# Binder changes against a HEPN domain-containing protein

The target is a HEPN domain-containing protein from Sulfolobaceae.

Target sequence: MSGNRVRLLKKRALRFLDEAKRDLNEGYYDIGAFHVEQALQLYVKAVIFELFGKEYEGHGIRELISYLSKLLKENAYEDLAKKINELIAEYRQQLIAIEDAYIDSRYESIEYESEDLKPLIEVTEIIVKFLEEVVKIVKLG

Starting nanobody, numbered sequentially rather than by an antibody scheme: EVQLVESGGGLVQAGESLRLSCAASGSTRFIAEMGWYRQPPGKQREGVAAIILGIYAKYAESVKGRFAISKANAKNTVYLQMNSLRPEDTAVYYCKVERALWDYWGQGTQVTVSS

This is the structural model for those sequences.
Amino acid sequence: MSGNRVRLLKKRALRFLDEAKRDLNEGYYDIGAFHVEQALQLYVKAVIFELFGKEYEGHGIRELISYLSKLLKENAYEDLAKKINELIAEYRQQLIAIEDAYIDSRYESIEYESEDLKPLIEVTEIIVKFLEEVVKIVKLG
Amino acid sequence: EVQLVESGGGLVQAGESLRLSCAASGSTRFIAEMGWYRQPPGKQREGVAAIILGIYAKYAESVKGRFAISKANAKNTVYLQMNSLRPEDTAVYYCKVERALWDYWGQGTQVTVSS
Repeated sequence: MSGNRVRLLKKRALRFLDEAKRDLNEGYYDIGAFHVEQALQLYVKAVIFELFGKEYEGHGIRELISYLSKLLKENAYEDLAKKINELIAEYRQQLIAIEDAYIDSRYESIEYESEDLKPLIEVTEIIVKFLEEVVKIVKLG
Repeated sequence: EVQLVESGGGLVQAGESLRLSCAASGSTRFIAEMGWYRQPPGKQREGVAAIILGIYAKYAESVKGRFAISKANAKNTVYLQMNSLRPEDTAVYYCKVERALWDYWGQGTQVTVSS
């Protein structure tokens, strides 16, 4: 089975998040934002695969999380899906900024400050912890 | 960034009830887990009950059927209704919140159940 693969992907995602925290401390805010995007993309993809054995080919963070929410609803976890949708709505601006960090870092045309990066790290930590609990609930049921 | 205010502890006789409350303030959106641990005299801290993702209750086996956890709709407050208390329920009860990748603990409230 793919348990080792999922564990490895989640480990890599959390390493990217750790890198982003170091980037914040060292003043590398644009690179840090890129690391946040990579962390969140990998983690959500790992959760989708772990729970449903599916892969999503797009790169949009909100598209990925919405896809996870759709799969949860289709599999009788409508309460969890609703909570995920509330997360997307609450943090829409930060999620857009995370998505943009992937593009912006590739063109190096946008300067970032610490106030740009800190909220992105925080939202990612919230989502990672939330999805950790979602996985536990779905696997029990 | 999360502050916890506990109340409701005290001294009671076996068979009686107590209700604990814990209110979270500060950055409280999307709390992943909120509930109680307890530390009996001379023992390790152990989980008692929690609300997961604001939806699901979980309980330690030793308290199932006697304790009930609930959440106040208007605030990030959880209640632990402790019925049919026994001397072995004597412990310091701690509120715990898990939010983001951080754990937050209350200062604890003493529950003492005499025979």

All structures are computed, and every effect comes from comparing predicted interfaces rather than from measurement.

## Step 1: Phe30Asn and Ala100Ile

For the Phe30Asn and Ala100Ile variant, binding to the target probably deteriorates sharply. In the starting design, CDR1 residue Phe30 lies against the target's Glu86, Leu87, Glu90, Tyr91 and Phe130, while Ala100 in CDR3 meets target Glu125 and Ile126. The variant cannot be placed reliably. Asparagine may be too small and polar for the first site, or isoleucine too bulky for the second. The starting design remains the incumbent, the best so far.

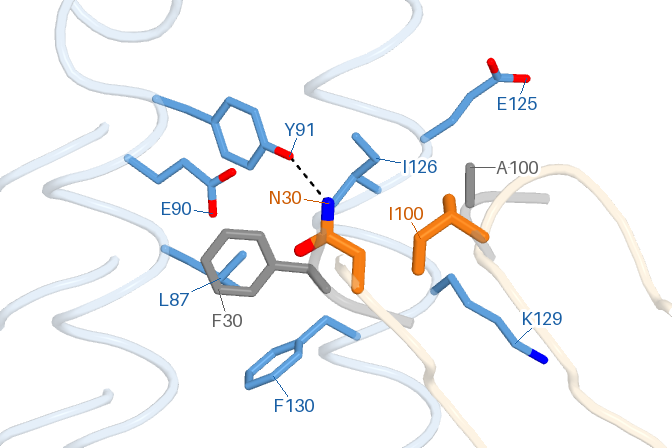
Phe30Asn and Ala100Ile, with old side chains in gray, new ones in orange and target residues, including Leu87, Tyr91 and Ile126, in blue. Throughout, dashed lines are the polar contacts of just the one model drawn; some don't hold up in repeat predictions, and the text doesn't count them.

## Step 2: Trp102Arg

When Trp102Arg is introduced, the predicted complex is tighter. The CDR3 tryptophan only grazes target Glu125, and the arginine makes no lasting contact. The gains come from its binder neighbours: Arg99 forms a salt bridge with target Glu122, and Leu101 reaches target Val128. The loop may settle differently, perhaps helped by positive charge near an acidic stretch. This variant becomes the incumbent.

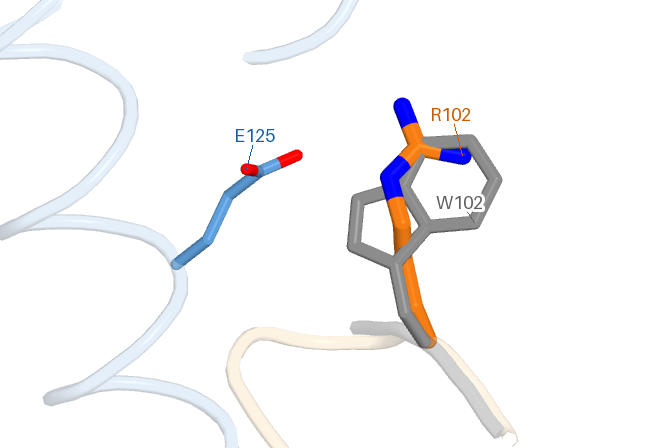
Trp102Arg, shown with target Glu125.

## Step 3: Phe30Gly

One would expect the Phe30Gly variant to bind more weakly than the incumbent. Glycine merely brushes target Tyr91, Ile126 and Phe130, giving up the ring's broad contact. Binder Arg29 and Ala32 pick up some packing, but in CDR2, Ile52 and Leu53 lose target Ile137, and Tyr56 loses a hydrogen bond to target Asp79. The ring therefore appears to help seat a neighbouring loop as well as its own. Phe30 stays.

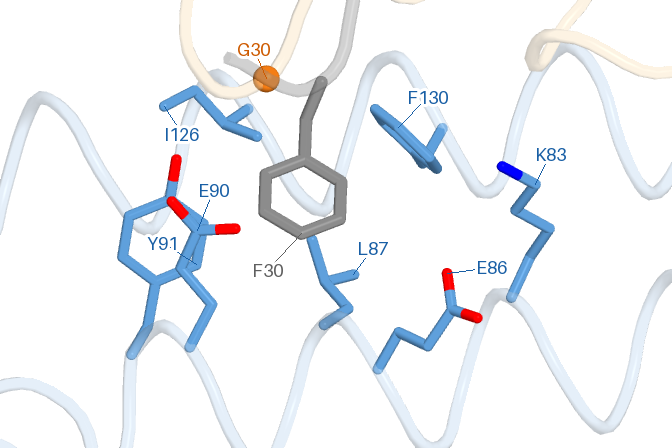
Phe30Gly, shown with target Leu87, Glu90, Tyr91 and Phe130.

## Step 4: Phe30Tyr and Ala100Tyr

The Phe30Tyr and Ala100Tyr variant is predicted to lose much of its affinity, and no dependable binding arrangement emerges. Position 30 keeps its ring and adds only a hydroxyl, whereas position 100 trades a methyl group for a large aromatic side chain beside target Glu125 and Ile126. Crowding there is plausible, although a poorly accommodated hydroxyl cannot be excluded. Neither change is kept.

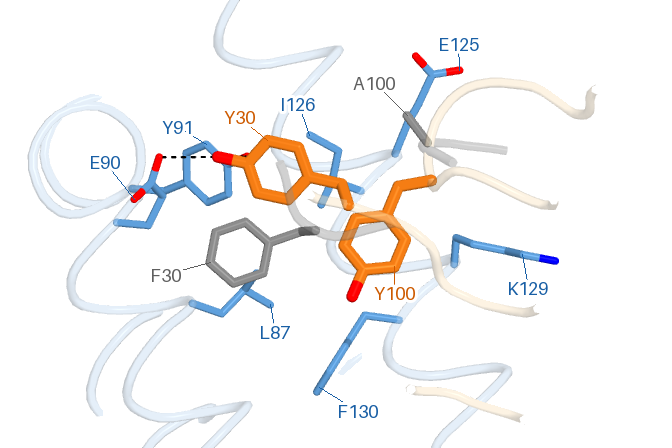
Phe30Tyr and Ala100Tyr, shown with target Leu87, Tyr91, Glu125 and Ile126.

## Step 5: Ala32Tyr and Leu53Phe

For the Ala32Tyr and Leu53Phe variant, binding probably becomes far weaker. In the incumbent, CDR1 residue Ala32 rests on target Lys129, and Leu53 sits among target Phe130, Glu133, Val134 and Ile137. Both changes put rigid rings where smaller side chains already touch the target, so either could obstruct close approach. The variant's placement is too uncertain to tell, and the incumbent stands.

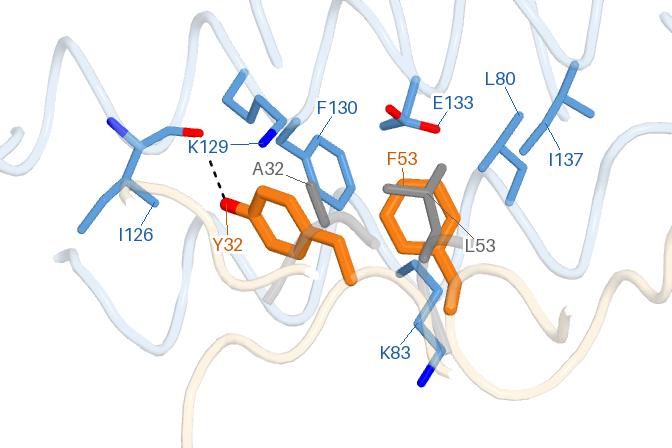
Ala32Tyr and Leu53Phe, shown with target Lys129, Phe130, Glu133 and Ile137.

## Step 6: Glu98Leu and Ala100Leu

When Glu98Leu and Ala100Leu are introduced, the complex is expected to be much weaker, and the model finds no convincing fit. Glu98 in CDR3 packs against target Lys129 and forms a salt bridge with it, while also lying near the like-charged target Glu133. Leucine would remove that repulsion but sacrifice the bridge. Position 100 also grows again, so the causes cannot be separated. Both changes are dropped.

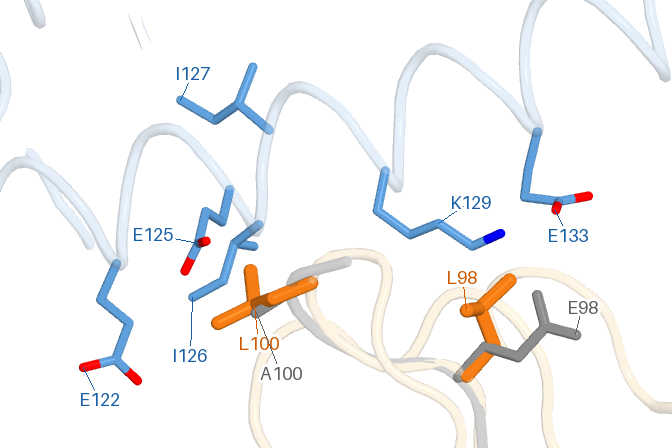
Glu98Leu and Ala100Leu, laid onto the earlier design's pose, with target Glu125, Ile126, Lys129 and Glu133.

## Step 7: Ala32Asp

One would expect the Ala32Asp variant to bind far more weakly than the incumbent. Alanine's contact with target Lys129 might suggest room for a salt bridge, yet the variant has no well-defined position on the target. A carboxylate is costly to strip of water, and target Phe130 and Glu133 nearby offer a nonpolar ring and a like charge. The site probably suits something small and uncharged. Ala32 is retained.

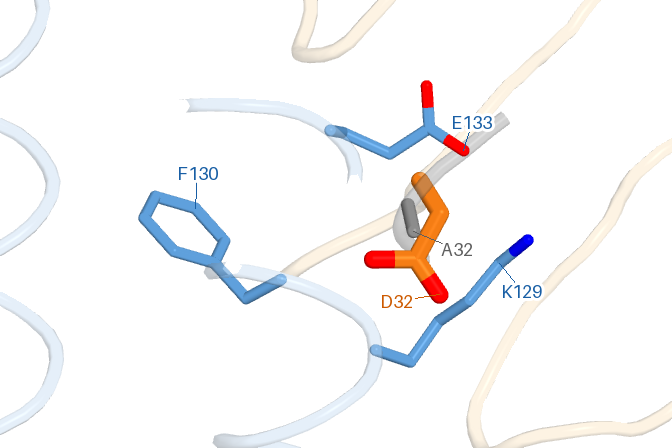
Ala32Asp, shown with target Lys129, Phe130 and Glu133.

## Step 8: Leu53Met

The Leu53Met variant is predicted to keep about the same affinity. Methionine preserves contact with target Phe130, Glu133 and Val134 and exchanges Ile137 for Leu80 and Lys83, while binder Ala32 gains target Phe130. A flexible hydrophobic chain of similar volume seems to fill this site about as well as leucine. With no clear gain, Leu53 stays.

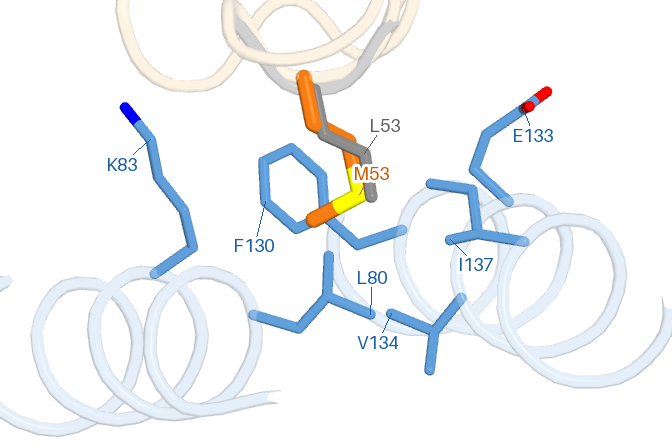
Leu53Met, shown with target Leu80, Lys83, Phe130, Val134 and Ile137.

## Step 9: Tyr56Trp

For the Tyr56Trp variant, binding probably deteriorates. Both rings pack against target Leu80 and Ile137, but only tyrosine hydrogen-bonds to target Asp79. The larger indole appears to give up a useful polar contact in this arrangement without finding new partners. The incumbent is unchanged.

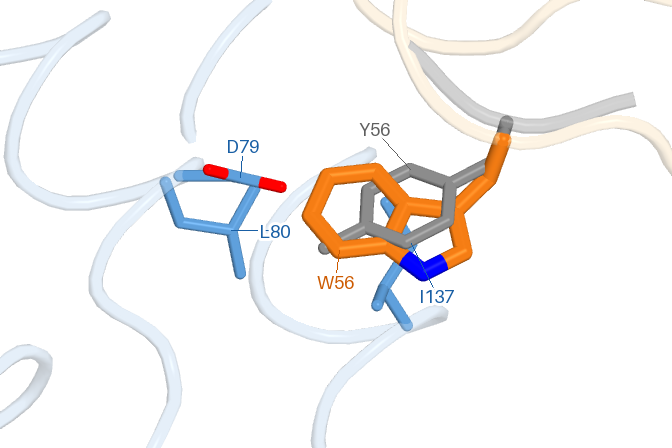
Tyr56Trp, shown with target Asp79, Leu80 and Ile137.

## Step 10: Ile52Tyr and Ala100Trp

When Ile52Tyr and Ala100Trp are introduced, the modelled complex is far weaker and its geometry unreliable. Binder Ile52 had lain against target Glu133 and Ile137, and Ala100 against Glu125 and Ile126. Either ring could overfill its site. Isoleucine, tyrosine, leucine and tryptophan at position 100 have now all accompanied large predicted losses, which suggests little spare room, although none is tested alone. The pair is discarded.

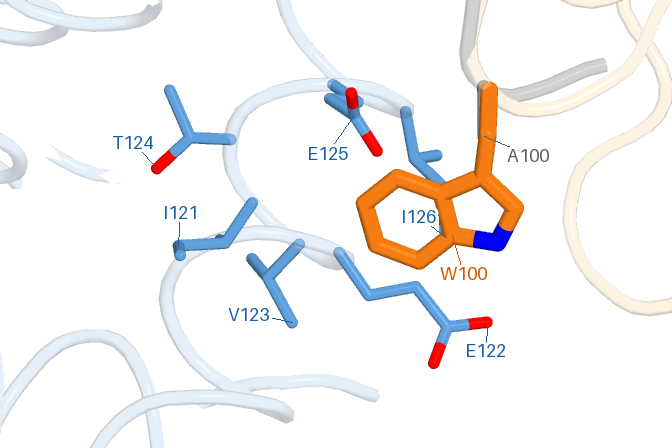
Ala100Trp, laid onto the earlier design's pose, with target Glu122, Glu125 and Ile126.

## Step 11: Ile52Val and Tyr56Glu

One would expect the Ile52Val and Tyr56Glu variant to bind less tightly than the incumbent. Valine keeps both of isoleucine's partners, target Glu133 and Ile137. Glutamate, however, loses tyrosine's contacts with target Asp79 and Leu80 and scarcely reaches Ile137. Position 56 is the likelier cause, since an acid replaces a ring beside a hydrophobic patch and another acid, but the pairing leaves this unproven. Neither change is carried forward.

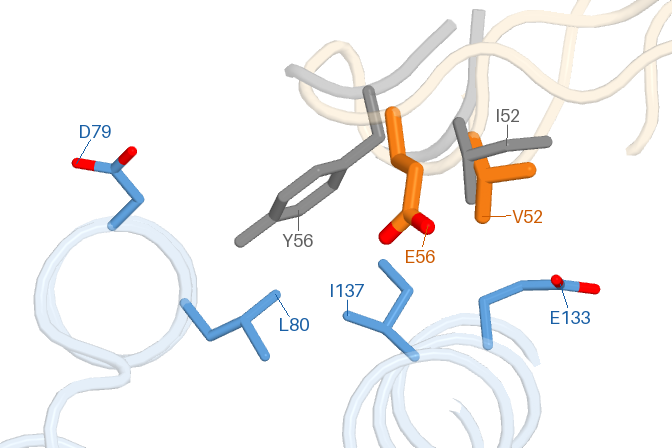
Ile52Val and Tyr56Glu, shown with target Asp79, Leu80, Glu133 and Ile137.

## Step 12: Ile52Leu and Lys58Ile

The Ile52Leu and Lys58Ile variant is predicted to gain affinity. Leu52 keeps target Ile137 and trades Glu133 for Lys136. Further along CDR2, Ile58 lightly touches target Leu140, where lysine had no stable partner. Binder Glu33 gains a salt bridge to target Lys136, and the Leu53 backbone a hydrogen bond to target Lys83, while Tyr56 lets go of Asp79 and Leu80. CDR2 seems to shift to a better overall fit, though neither change can be credited alone. Both enter the incumbent.

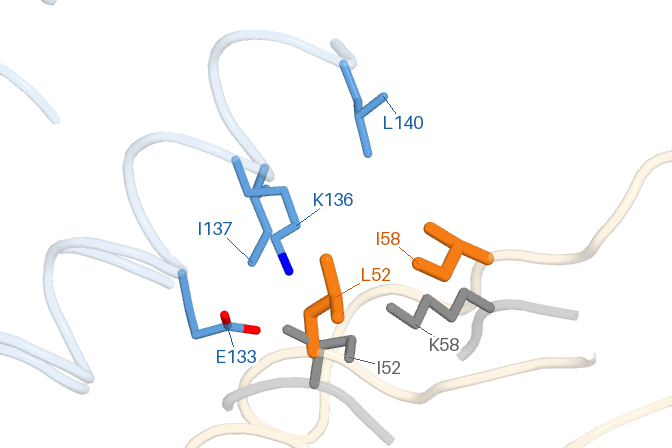
Ile52Leu and Lys58Ile, shown with target Glu133, Lys136, Ile137 and Leu140.

## Step 13: Phe30Trp and Tyr56Lys

For the Phe30Trp and Tyr56Lys variant, binding probably improves. In the incumbent, Phe30 now contacts target Glu86, Leu87, Glu90, Tyr91 and Ile126. Tryptophan keeps these, adds Phe130 and hydrogen-bonds to Glu90, presumably through its ring NH. Lys56 packs on target Ile137 and Leu140, as tyrosine has since the previous step, and has no bond to Asp79 left to lose. The Leu53 backbone bond to target Lys83 disappears. The contacts point to tryptophan as the main contributor, without isolating it. Both changes are adopted.

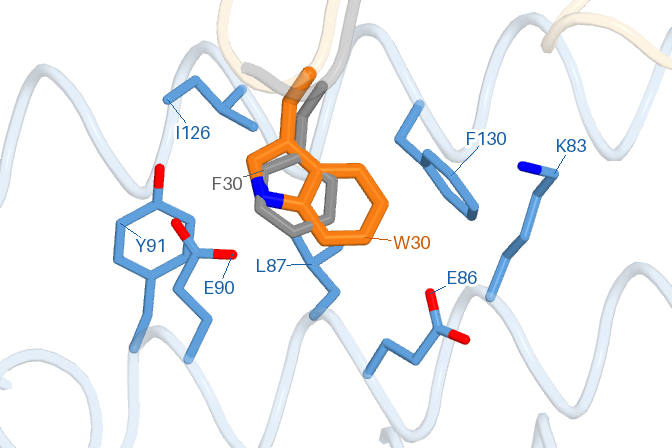
Phe30Trp, shown with target Leu87, Glu90, Tyr91, Ile126 and Phe130.

## Step 14: Trp30Gly and Ala57Pro

When Trp30Gly and Ala57Pro are introduced, the predicted complex is weaker. Glycine forfeits the indole's packing and hydrogen bond, leaving faint contact with target Tyr91 and Ile126. Neither residue at CDR2 position 57 engages the target consistently, though binder Ile55 exchanges target Lys83 for Ile137. Losing the ring is a likely explanation, as in step 3. The incumbent holds.

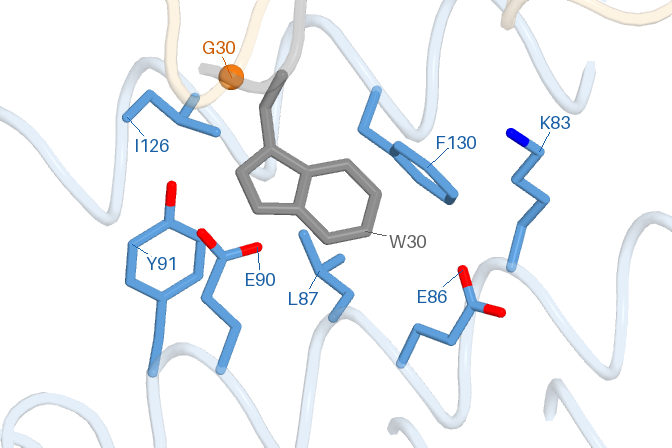
Trp30Gly, shown with target Leu87, Glu90, Tyr91 and Ile126.

## Step 15: Arg29Pro and Trp30Gly

One would expect the Arg29Pro and Trp30Gly variant to bind more weakly than the incumbent. Target Glu90 loses both its salt bridge with binder Arg29 and its hydrogen bond with Trp30. Proline and glycine only skim target Tyr91 and Ile126, apparently too little to replace the charge and the ring. Arg29 and Trp30 remain.

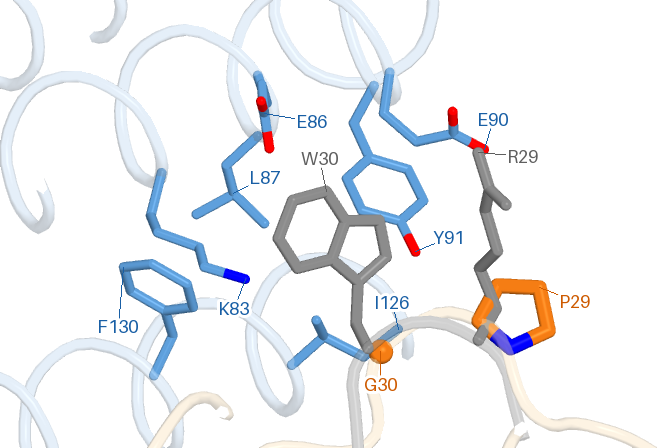
Arg29Pro and Trp30Gly, shown with target Glu90, Tyr91 and Ile126.

## Step 16: Leu53Phe and Ile55Pro

The Leu53Phe and Ile55Pro variant is predicted to lose affinity heavily, with no trustworthy placement. Phenylalanine may crowd leucine's site between target Phe130 and Ile137. Proline removes the side chain that lay against target Asp79, Leu80 and Lys83, and could distort CDR2 by restricting its backbone. Either might account for the result, and neither is kept.

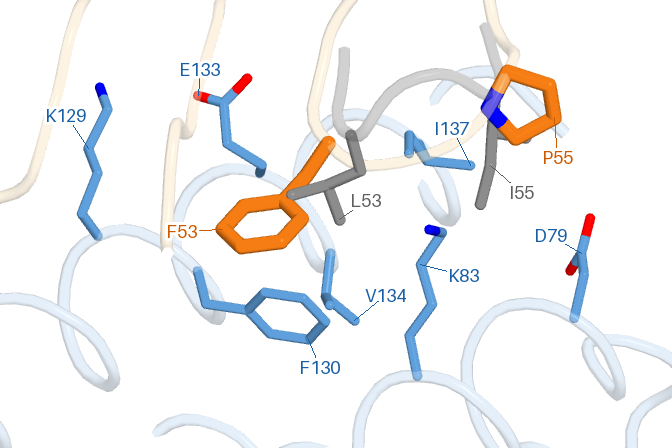
Leu53Phe and Ile55Pro, laid onto the earlier design's pose, with target Asp79, Lys83, Phe130 and Ile137.

## The resulting design

The best design is the incumbent from step 13, carrying Phe30Trp, Ile52Leu, Tyr56Lys, Lys58Ile and Trp102Arg. Its interface is modelled with confidence, and its predicted binding is far stronger than the starting design's.

Final sequence: EVQLVESGGGLVQAGESLRLSCAASGSTRWIAEMGWYRQPPGKQREGVAAILLGIKAIYAESVKGRFAISKANAKNTVYLQMNSLRPEDTAVYYCKVERALRDYWGQGTQVTVSS

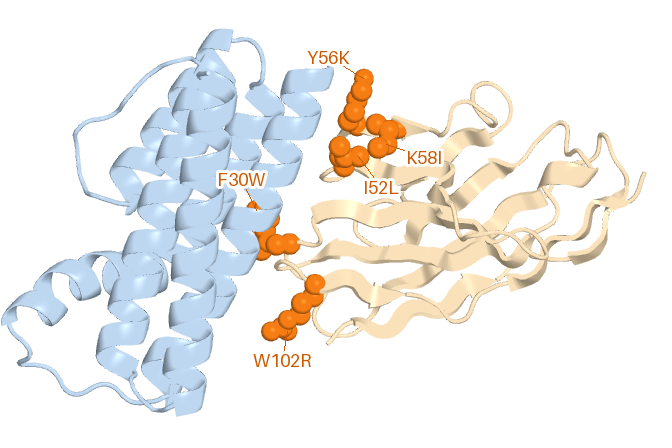
The whole final complex, with the target pale blue, the binder pale orange and the side chains that differ from the start as orange spheres.

## What the target wants from a binder

The predictions favor a large aromatic side chain at binder position 30, covering the helical surface around target Leu87, Tyr91, Ile126 and Phe130. Tryptophan, which also bonds to Glu90, occupies it in the best design. In CDR2 they favor medium-sized aliphatic residues: Leu52 against target Ile137, leucine or methionine at 53 against Phe130 and Val134, and Ile55 against Leu80. Lysine at 56 can lie along Ile137 and Leu140. In CDR3, Leu101 packs against target Val128, and arginine is preferred to tryptophan at 102 despite making no steady contact.

Complementary charges accompany this packing, with binder Arg29, Glu33, Glu98 and Arg99 meeting target Glu90, Lys136, Lys129 and Glu122, respectively, although no step isolates their worth.

The predictions argue most directly against glycine at 30, aspartate at 32 and, where tyrosine bonds to target Asp79, tryptophan at 56. On the weaker evidence of paired changes, they also favor keeping alanine at 100 and avoiding rings at 32, 52 and 53, glutamate at 56 and proline at 55.